# Substitutions in a minibinder against a cyclophilin-like domain

The site on this cyclophilin-like domain-containing protein from Candidatus Lokiarchaeota poses a mixed chemical problem. Its strands and loops present arginines and lysines alongside asparagines and hydrophobic side chains, so a partner has to cover nonpolar surface without stranding polar groups.

Target sequence: MSQAEIPIKIVLFGIGMIKGKIIRHISPLSADAIIDKLPLVLRGRFSFGSKKYWTLPGVEIYRGRSERSDKEGRKGDIMYNPKSDELLFLLEDQTFPNKVNKIGVVESNLELILNARNGLNTKIKRDFT

Starting minibinder, 73 residues with two helices: HEFEPEDFSPEYFARADEIERAFYRREDELLAMARQGQRAEAEALFEQALAENDRRNDALFRQEIRRLEALLQ

In silico complex, binder last:
């Protein structure tokens, strides 16, 4: 394993770009499965009446709970929800009804997600710069 | 073929904006319904609206990808 943390870009079509990283050791099976699928484009959404987190459904990795899974997430966390097969980008600290796998963090421009709309194409790719 | 947002046409973004505005109008109606005590019904209708919105966005995206791929051939 040559790299424990993988820089990524999260592109919000027509809005801007967010920088983050995947941290492989926290939830290795989920993290590595996501890295193997990059680049990916999914349509994001918020929950009904809430902007606490941005969700990318349909990741199609279908990994289970990790040893370090937890119901608690912090603002800026990038998480995989094994129950729903979704990526989550937390805008606030959040307690979930089921355990989720942390796979990384947003490093800059998290607030751009507040400009996102349901159905917005969101691209995640490795950042080789 | 990997495409970036800068590759997408102004027409794509204009149509995406139309889909977005229609969804916001619907969401506002459903939020009003929830405030009036019909939250369970509003949540069910929200999921239906999301599914429709996702289909429209997906169709538009696939159409644009096909257009871009044709230009490369």
């Amino acid at each position: 394993m040559s790299q424990a943390e993988i820089p990524i870009k999260i592109v919000l079509f027509g809005i801007g770009m967010i920088k983050g990283k995947i941290i492989r050791h926290i939830s290795p099976l989920s993290a590595d499965a996501i890295i193997d699928k990059l680049p990916l484009v999914l349509r994001g959404r918020f929950s009904f009446g809430s902007k606490k987190y941005w969700t990318l459904p349909g990741v199609e990795i279908y990994r289970g709970r990790s040893e370090r899974s937890d119901k608690e997430g912090r603002k800026g966390d990038i998480m995989y929800n094994p129950k729903s097969d979704e990526l989550l980008f937390l805008l606030e600290d959040q307690t979930f009804p089921n355990k989720v796998n942390k796979i990384g963090v947003v490093e800059s421009n998290l607030e751009l997600i507040l400009n996102a709309r349901n159905g917005l194409n969101t691209k995640i790719k490795r950042d080789f710069t | 073929h990997e495409f970036e947002p800068e590759d997408f046409s102004p027409e794509y973004f204009a149509r995406a904006d139309e889909i977005e505005r229609a969804f916001y109008r619907r969401e506002d109606e459903l939020l009003a319904m929830a405030r009036q005590g019909q939250r369970a019904e509003a949540e069910a209708l929200f999921e239906q609206a999301l599914a429709e919105n996702d289909r429209r966005n997906d169709a538009l995206f696939r159409q644009e990808i096909r257009r871009l791929e044709a230009l490369l051939q």

All structures and binding effects here are computed predictions, with no laboratory measurement behind them. Each design makes one binder substitution in the parent, the best design so far.

## Design 1: Tyr12Ile

Tyr12, in helix 1, hydrogen-bonds to target Asn121. With isoleucine, predicted binding deteriorates sharply versus the parent. The binder can no longer be placed reliably, perhaps because isoleucine lacks both the reach of the ring and its hydroxyl.

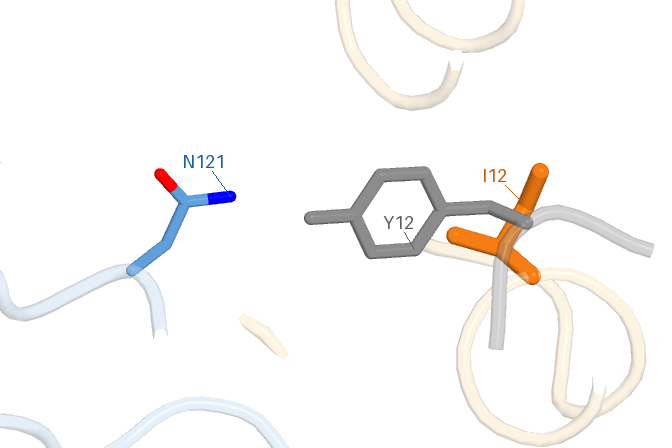
Tyr12Ile near target Asn121, with the old side chain gray, the new one orange and target residues blue. Dashes in these pictures mark polar contacts in a single prediction; the text counts only contacts that most of the models share.

## Design 2: Glu20Met

Glu20, in helix 1, lies against target Arg117 and forms a salt bridge with it. In the presence of methionine, modelled binding appears unaffected, and the parent stays. Methionine keeps the packing without the charge, suggesting that this bridge contributes little overall.

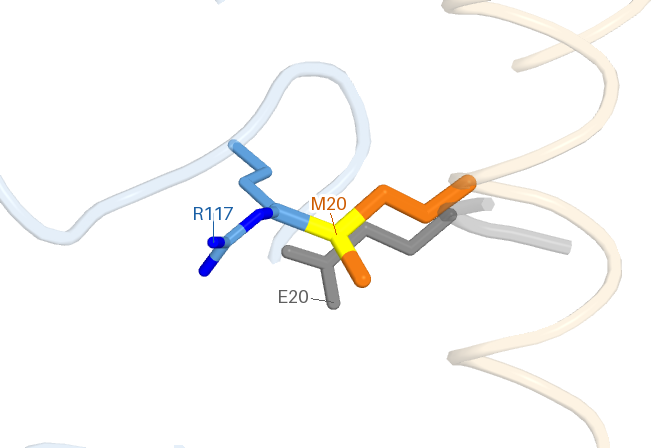
Glu20Met beside target Arg117.

## Design 3: Glu27Leu

Glu27, in helix 1, only grazes target Gly49 and Asn118. The leucine variant shows a large loss in predicted affinity. No dependable bound arrangement emerges, and the sparse original contacts do not explain why.

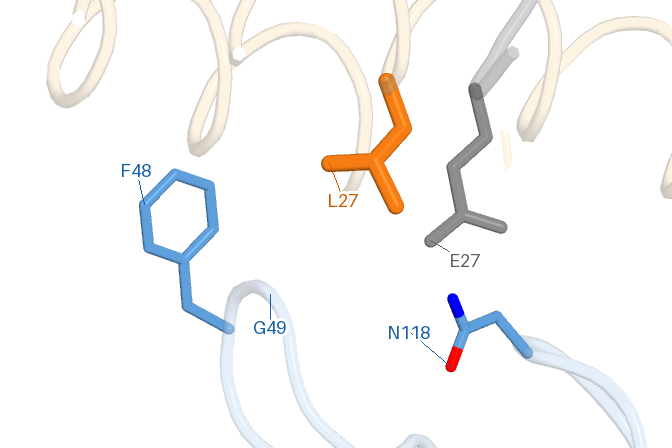
Glu27Leu with target Phe48, Gly49 and Asn118.

## Design 4: Phe61Val

Phe61, in helix 2, rests against target Phe13, Val41 and Asn121. Where valine replaces it, computed affinity falls steeply. The binder's placement becomes uncertain; valine is probably too short to span this largely hydrophobic patch.

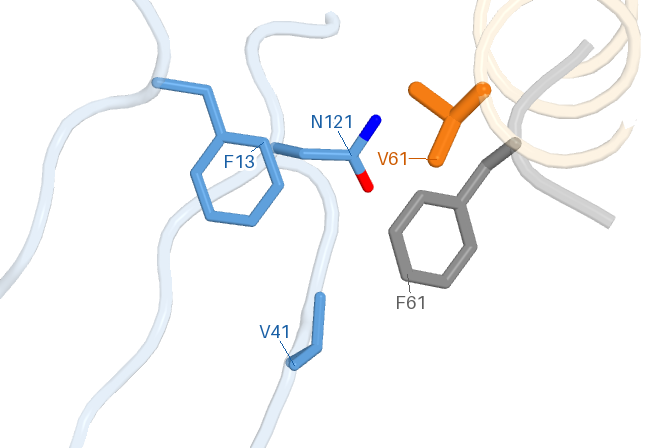
Phe61Val with target Phe13, Val41 and Asn121.

## Design 5: Glu20Ala

Glu20, still paired with target Arg117, now becomes alanine. This substitution is predicted to strengthen binding and is carried forward. Ala20 touches Arg117 without a salt bridge, and binder Asp54 loses its bridge to target Arg43. Since methionine also removes the charge but brings no gain, small size is the likelier advantage.

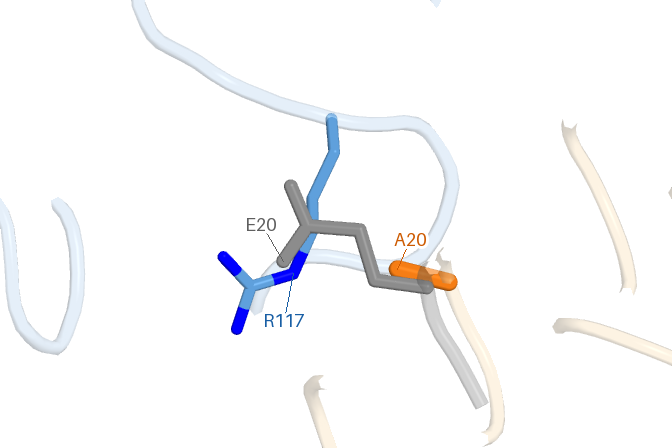
Glu20Ala beside target Arg117.

## Design 6: Tyr12Gln

Glutamine replaces Tyr12, the hydrogen-bond partner of target Asn121. Modelled binding deteriorates severely versus the parent, and the complex has no trustworthy geometry. Neither a polar nor an aliphatic replacement serves, which suggests that the rigid ring and its hydroxyl work together.

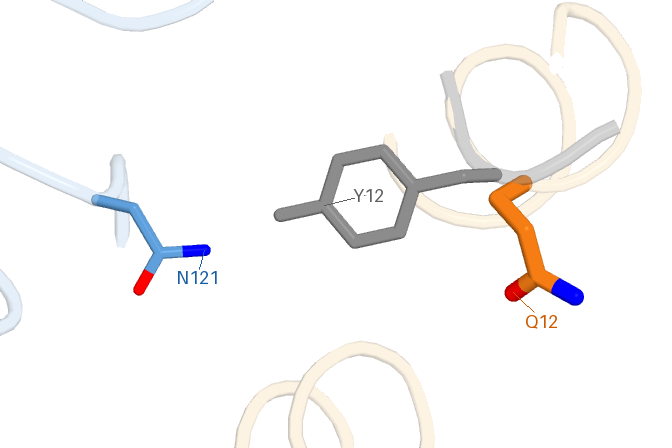
Tyr12Gln near target Asn121, with the variant laid onto the earlier design's pose.

## Design 7: Arg21Asp

Arg21, in helix 1, has no persistent target contact. With aspartate present, predicted binding appears enhanced, and this design becomes the parent. Asp21 forms a salt bridge with target Arg117. The benefit may come from removing a positive charge near that arginine as much as from the new pairing.

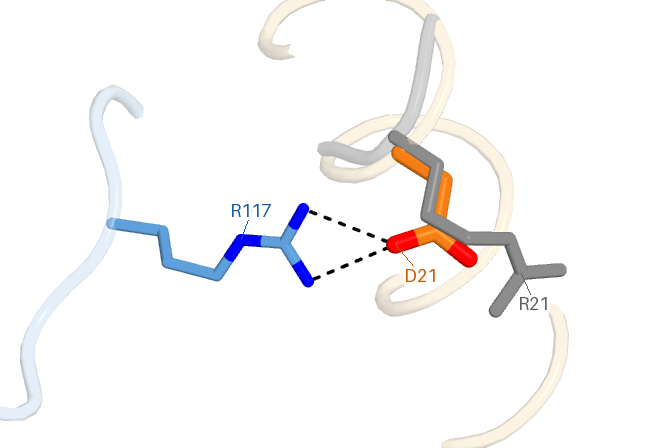
Arg21Asp beside target Arg117.

## Design 8: Asn57Ser

Asn57, in helix 2, sits against target Arg43 and Gly119. The serine variant registers a loss in computed affinity. Serine touches the same residues, so the contacts leave the cause open, though a shorter side chain may fit less snugly.

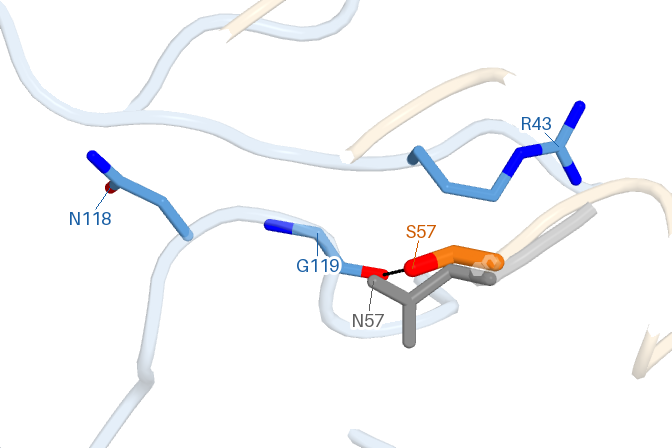
Asn57Ser with target Arg43, Asn118 and Gly119.

## Design 9: Phe23His

Phe23, in helix 1, leans on target Asn118. Where histidine takes its place, predicted affinity climbs, and the substitution is kept. His23 retains the packing and adds a hydrogen bond, so a polar ring plausibly suits this asparagine better. Binder Tyr24 also gains packing and a backbone hydrogen bond with target Asn118, while binder Glu27 meets target Phe48.

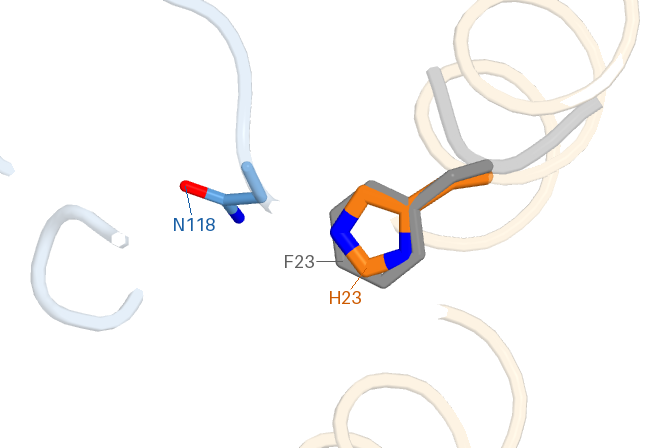
Phe23His beside target Asn118.

## Design 10: Asn57Asp

Asn57, against target Arg43 and Gly119, becomes the similarly shaped aspartate. The change greatly weakens modelled binding. Asp57 keeps the Gly119 contact and bridges to target Arg117 but leaves Arg43, and binder Tyr24 loses its packing against target Asn118. Taken with serine, this suggests that both the size and the neutrality of the amide matter.

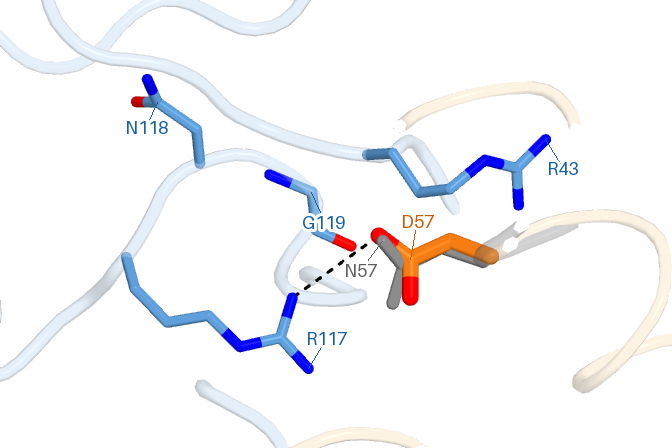
Asn57Asp with target Arg43, Arg117, Asn118 and Gly119.

## Design 11: Leu50Asp

Leu50, in helix 2, contacts target Arg45 and Asn118. With aspartate, predicted binding holds steady versus the parent, which is retained. Asp50 makes a salt bridge to Arg45 and a hydrogen bond to Asn118. However, binder His23 lets go of Asn118 and binder Tyr24 comes off target Arg117, so gains and losses may cancel.

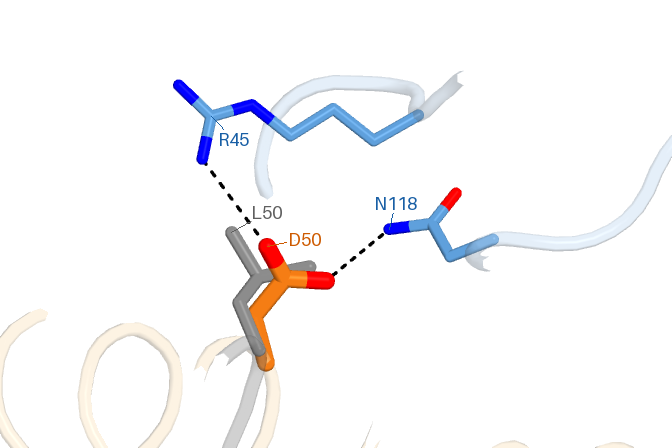
Leu50Asp with target Arg45 and Asn118.

## Design 12: Pro5Val

Pro5, in the N-terminal loop, covers target Val11 and Phe13. In the presence of valine, computed binding appears unchanged, so proline stays. Val5 keeps only the Phe13 contact, binder Glu2 leaves target Pro39, and binder Glu4 loses its bridge to target Lys123. A small hydrophobic contact seems sufficient here.

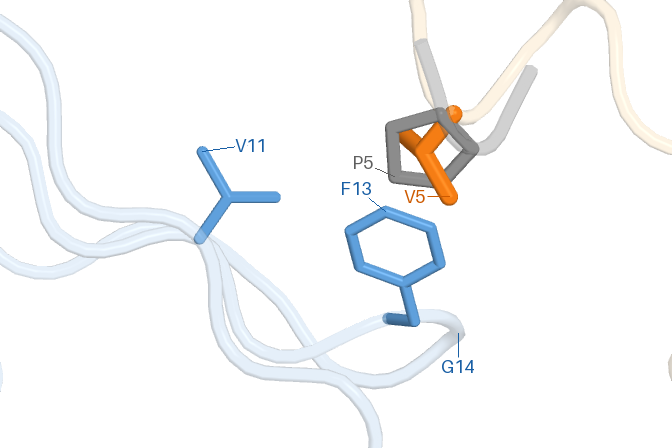
Pro5Val with target Val11, Phe13 and Gly14.

## Design 13: Tyr24Asp

Tyr24, in helix 1, lies across target Arg117 and Asn118, hydrogen-bonding to the latter's backbone and side chain. The aspartate variant shows a gain in predicted affinity and becomes the parent. Asp24 trades those contacts for a salt bridge to Arg117, while binder Asp17 loses its own bridge there and binder Glu2 leaves target Pro39. Position 24 may place a carboxylate better than position 17 does.

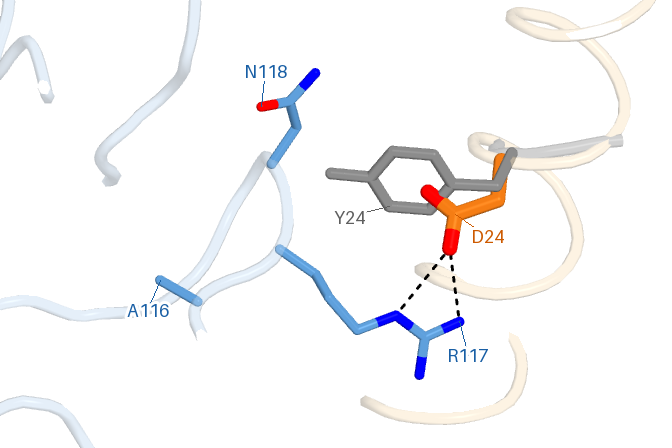
Tyr24Asp with target Ala116, Arg117 and Asn118.

## Design 14: His1Gln

His1, at the binder's N-terminus, makes no lasting target contact. Where glutamine is introduced, modelled affinity is preserved, and the parent stands. Gln1 is equally unengaged, as might be expected of a chain end outside the interface.

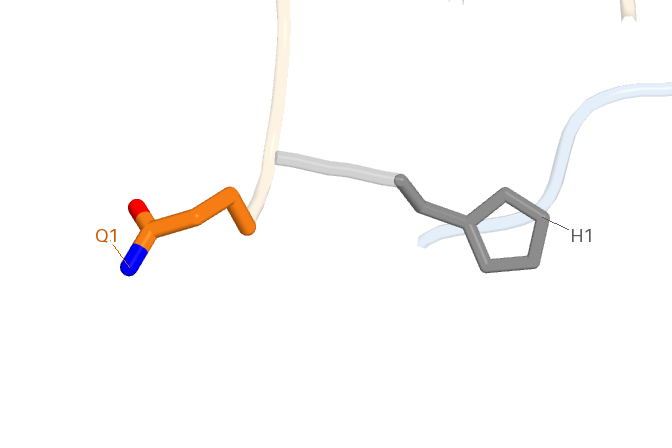
His1Gln, with the old binder laid onto the new pose and no target residue close enough to draw.

## Design 15: Asp21Val

Valine replaces Asp21, a salt-bridge partner of target Arg117. This leaves predicted binding about as it is, and aspartate stays. Val21 only brushes Arg117, but binder Asp17 resumes its bridge. Binder Asn53 shifts its hydrogen bond from the backbone of target Asn118 to that of Gly119, and binder Phe61 loses target Phe13. Neighbouring acids can apparently cover for Asp21.

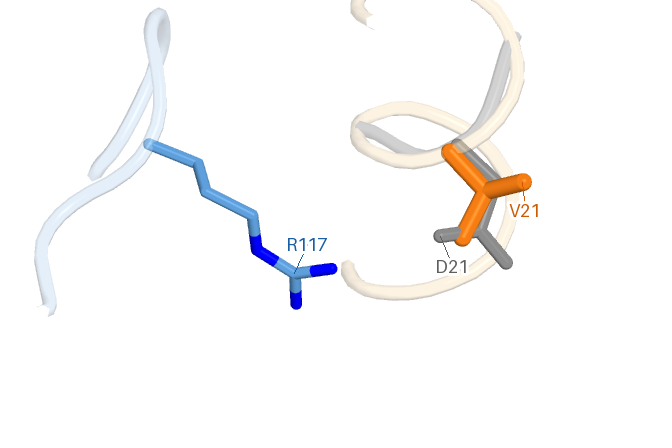
Asp21Val beside target Arg117.

## Design 16: Glu4Gln

Glu4, in the N-terminal loop, forms salt bridges with target Lys123 and Lys125. With glutamine, computed binding holds level, and the parent is kept. Gln4 hydrogen-bonds to Lys125 alone. The bridges probably add little, as is common when flexible charged groups are easily hydrated.

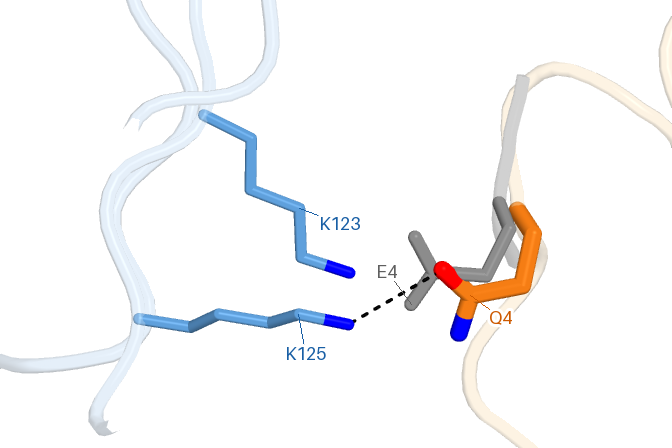
Glu4Gln with target Lys123 and Lys125.

## Design 17: Phe8Gly

Phe8, in the same loop, packs against target Phe13. With glycine present, predicted binding appears greatly diminished. The contact disappears, and farther away binder Phe46 and Glu47 lose target Ser47 and Arg45 respectively, although binder Asp17 regains target Arg117. Removing the ring and loosening the loop may disturb how the whole binder sits.

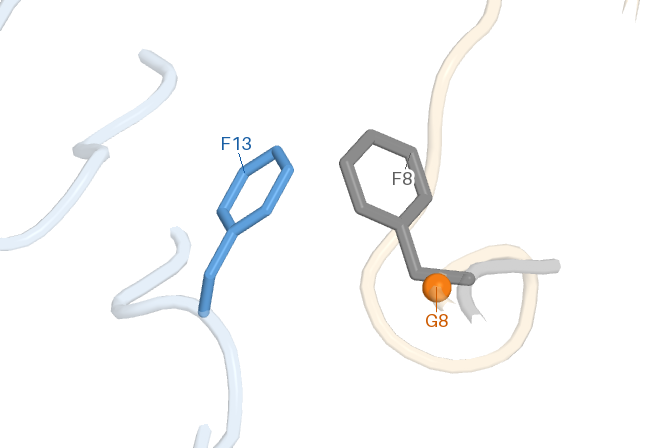
Phe8Gly beside target Phe13.

## Design 18: Leu50Tyr

Leu50, against target Arg45 and Asn118, becomes tyrosine. The variant shows essentially no change in modelled affinity and is not adopted. Tyr50 keeps both contacts and hydrogen-bonds to the backbone of target Arg43 and Gly44. Binder Phe46 loses target Ser47, and binder Asn53 switches from target Asn118 to Gly119, so accommodating the ring may offset its new bonds.

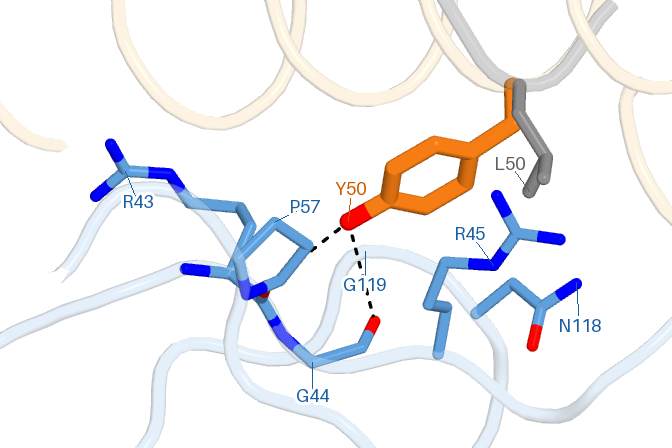
Leu50Tyr with target Arg43, Gly44, Arg45, Pro57, Asn118 and Gly119.

## Design 19: Asn53Asp

Asn53, in helix 2, hydrogen-bonds to the backbone of target Asn118. Aspartate leaves predicted binding much the same, and asparagine stays. Asp53 finds no stable partner, binder Asn57 and Phe61 lose target Gly119 and Phe13 respectively, and binder Glu2 regains target Pro39. The hydrogen bond seems dispensable.

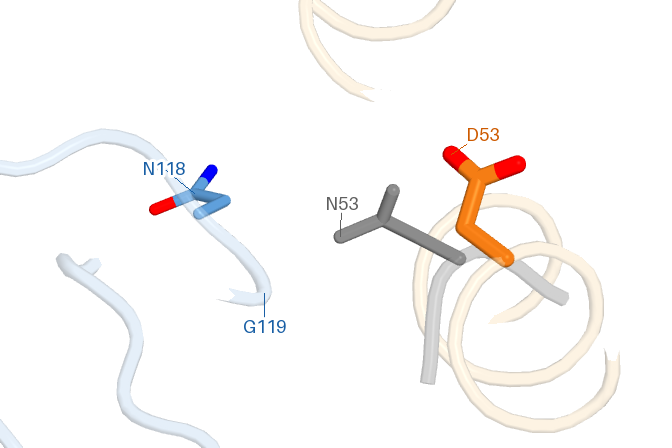
Asn53Asp with target Asn118 and Gly119.

## The resulting design

The best design overall is Glu20Ala/Arg21Asp/Phe23His/Tyr24Asp, from design 13. It is predicted to bind far better than the start, with a confidently modelled interface.

Final sequence: HEFEPEDFSPEYFARADEIADAHDRREDELLAMARQGQRAEAEALFEQALAENDRRNDALFRQEIRRLEALLQ

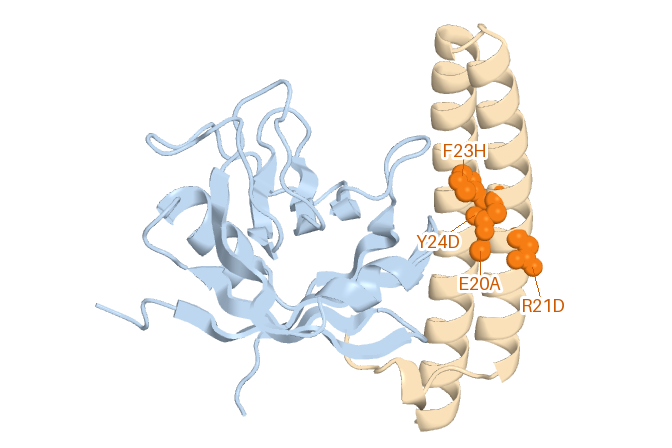
The final complex, with the target pale blue, the binder pale orange and side chains that differ from the start as orange spheres.

## What this target wants

The predictions favor aromatic binder residues at three positions: Phe8 against target Phe13, Tyr12 bonded to target Asn121, and Phe61 across target Phe13, Val41 and Asn121. They also favor keeping the neutral amide of binder Asn57 beside target Arg43 and Gly119, and binder Glu27, which in the final model touches target Phe48 and hydrogen-bonds to the Gly49 backbone. Binder Leu30, Leu31, Ala34, Ala42 and Phe46 surround target Phe48, though no substitution tests them.

Facing target Arg117 and Asn118, the preferred binder helix has a small residue at 20, no arginine at 21, histidine at 23 and aspartate at 24. Binder positions 1, 4, 5, 50 and 53 tolerate the replacements tried.

The predictions argue against shrinking the three aromatic anchors, placing leucine at 27, or shortening or acidifying Asn57. An added salt bridge or hydrogen bond is a poor guide by itself, since its predicted value seems to depend on what it displaces.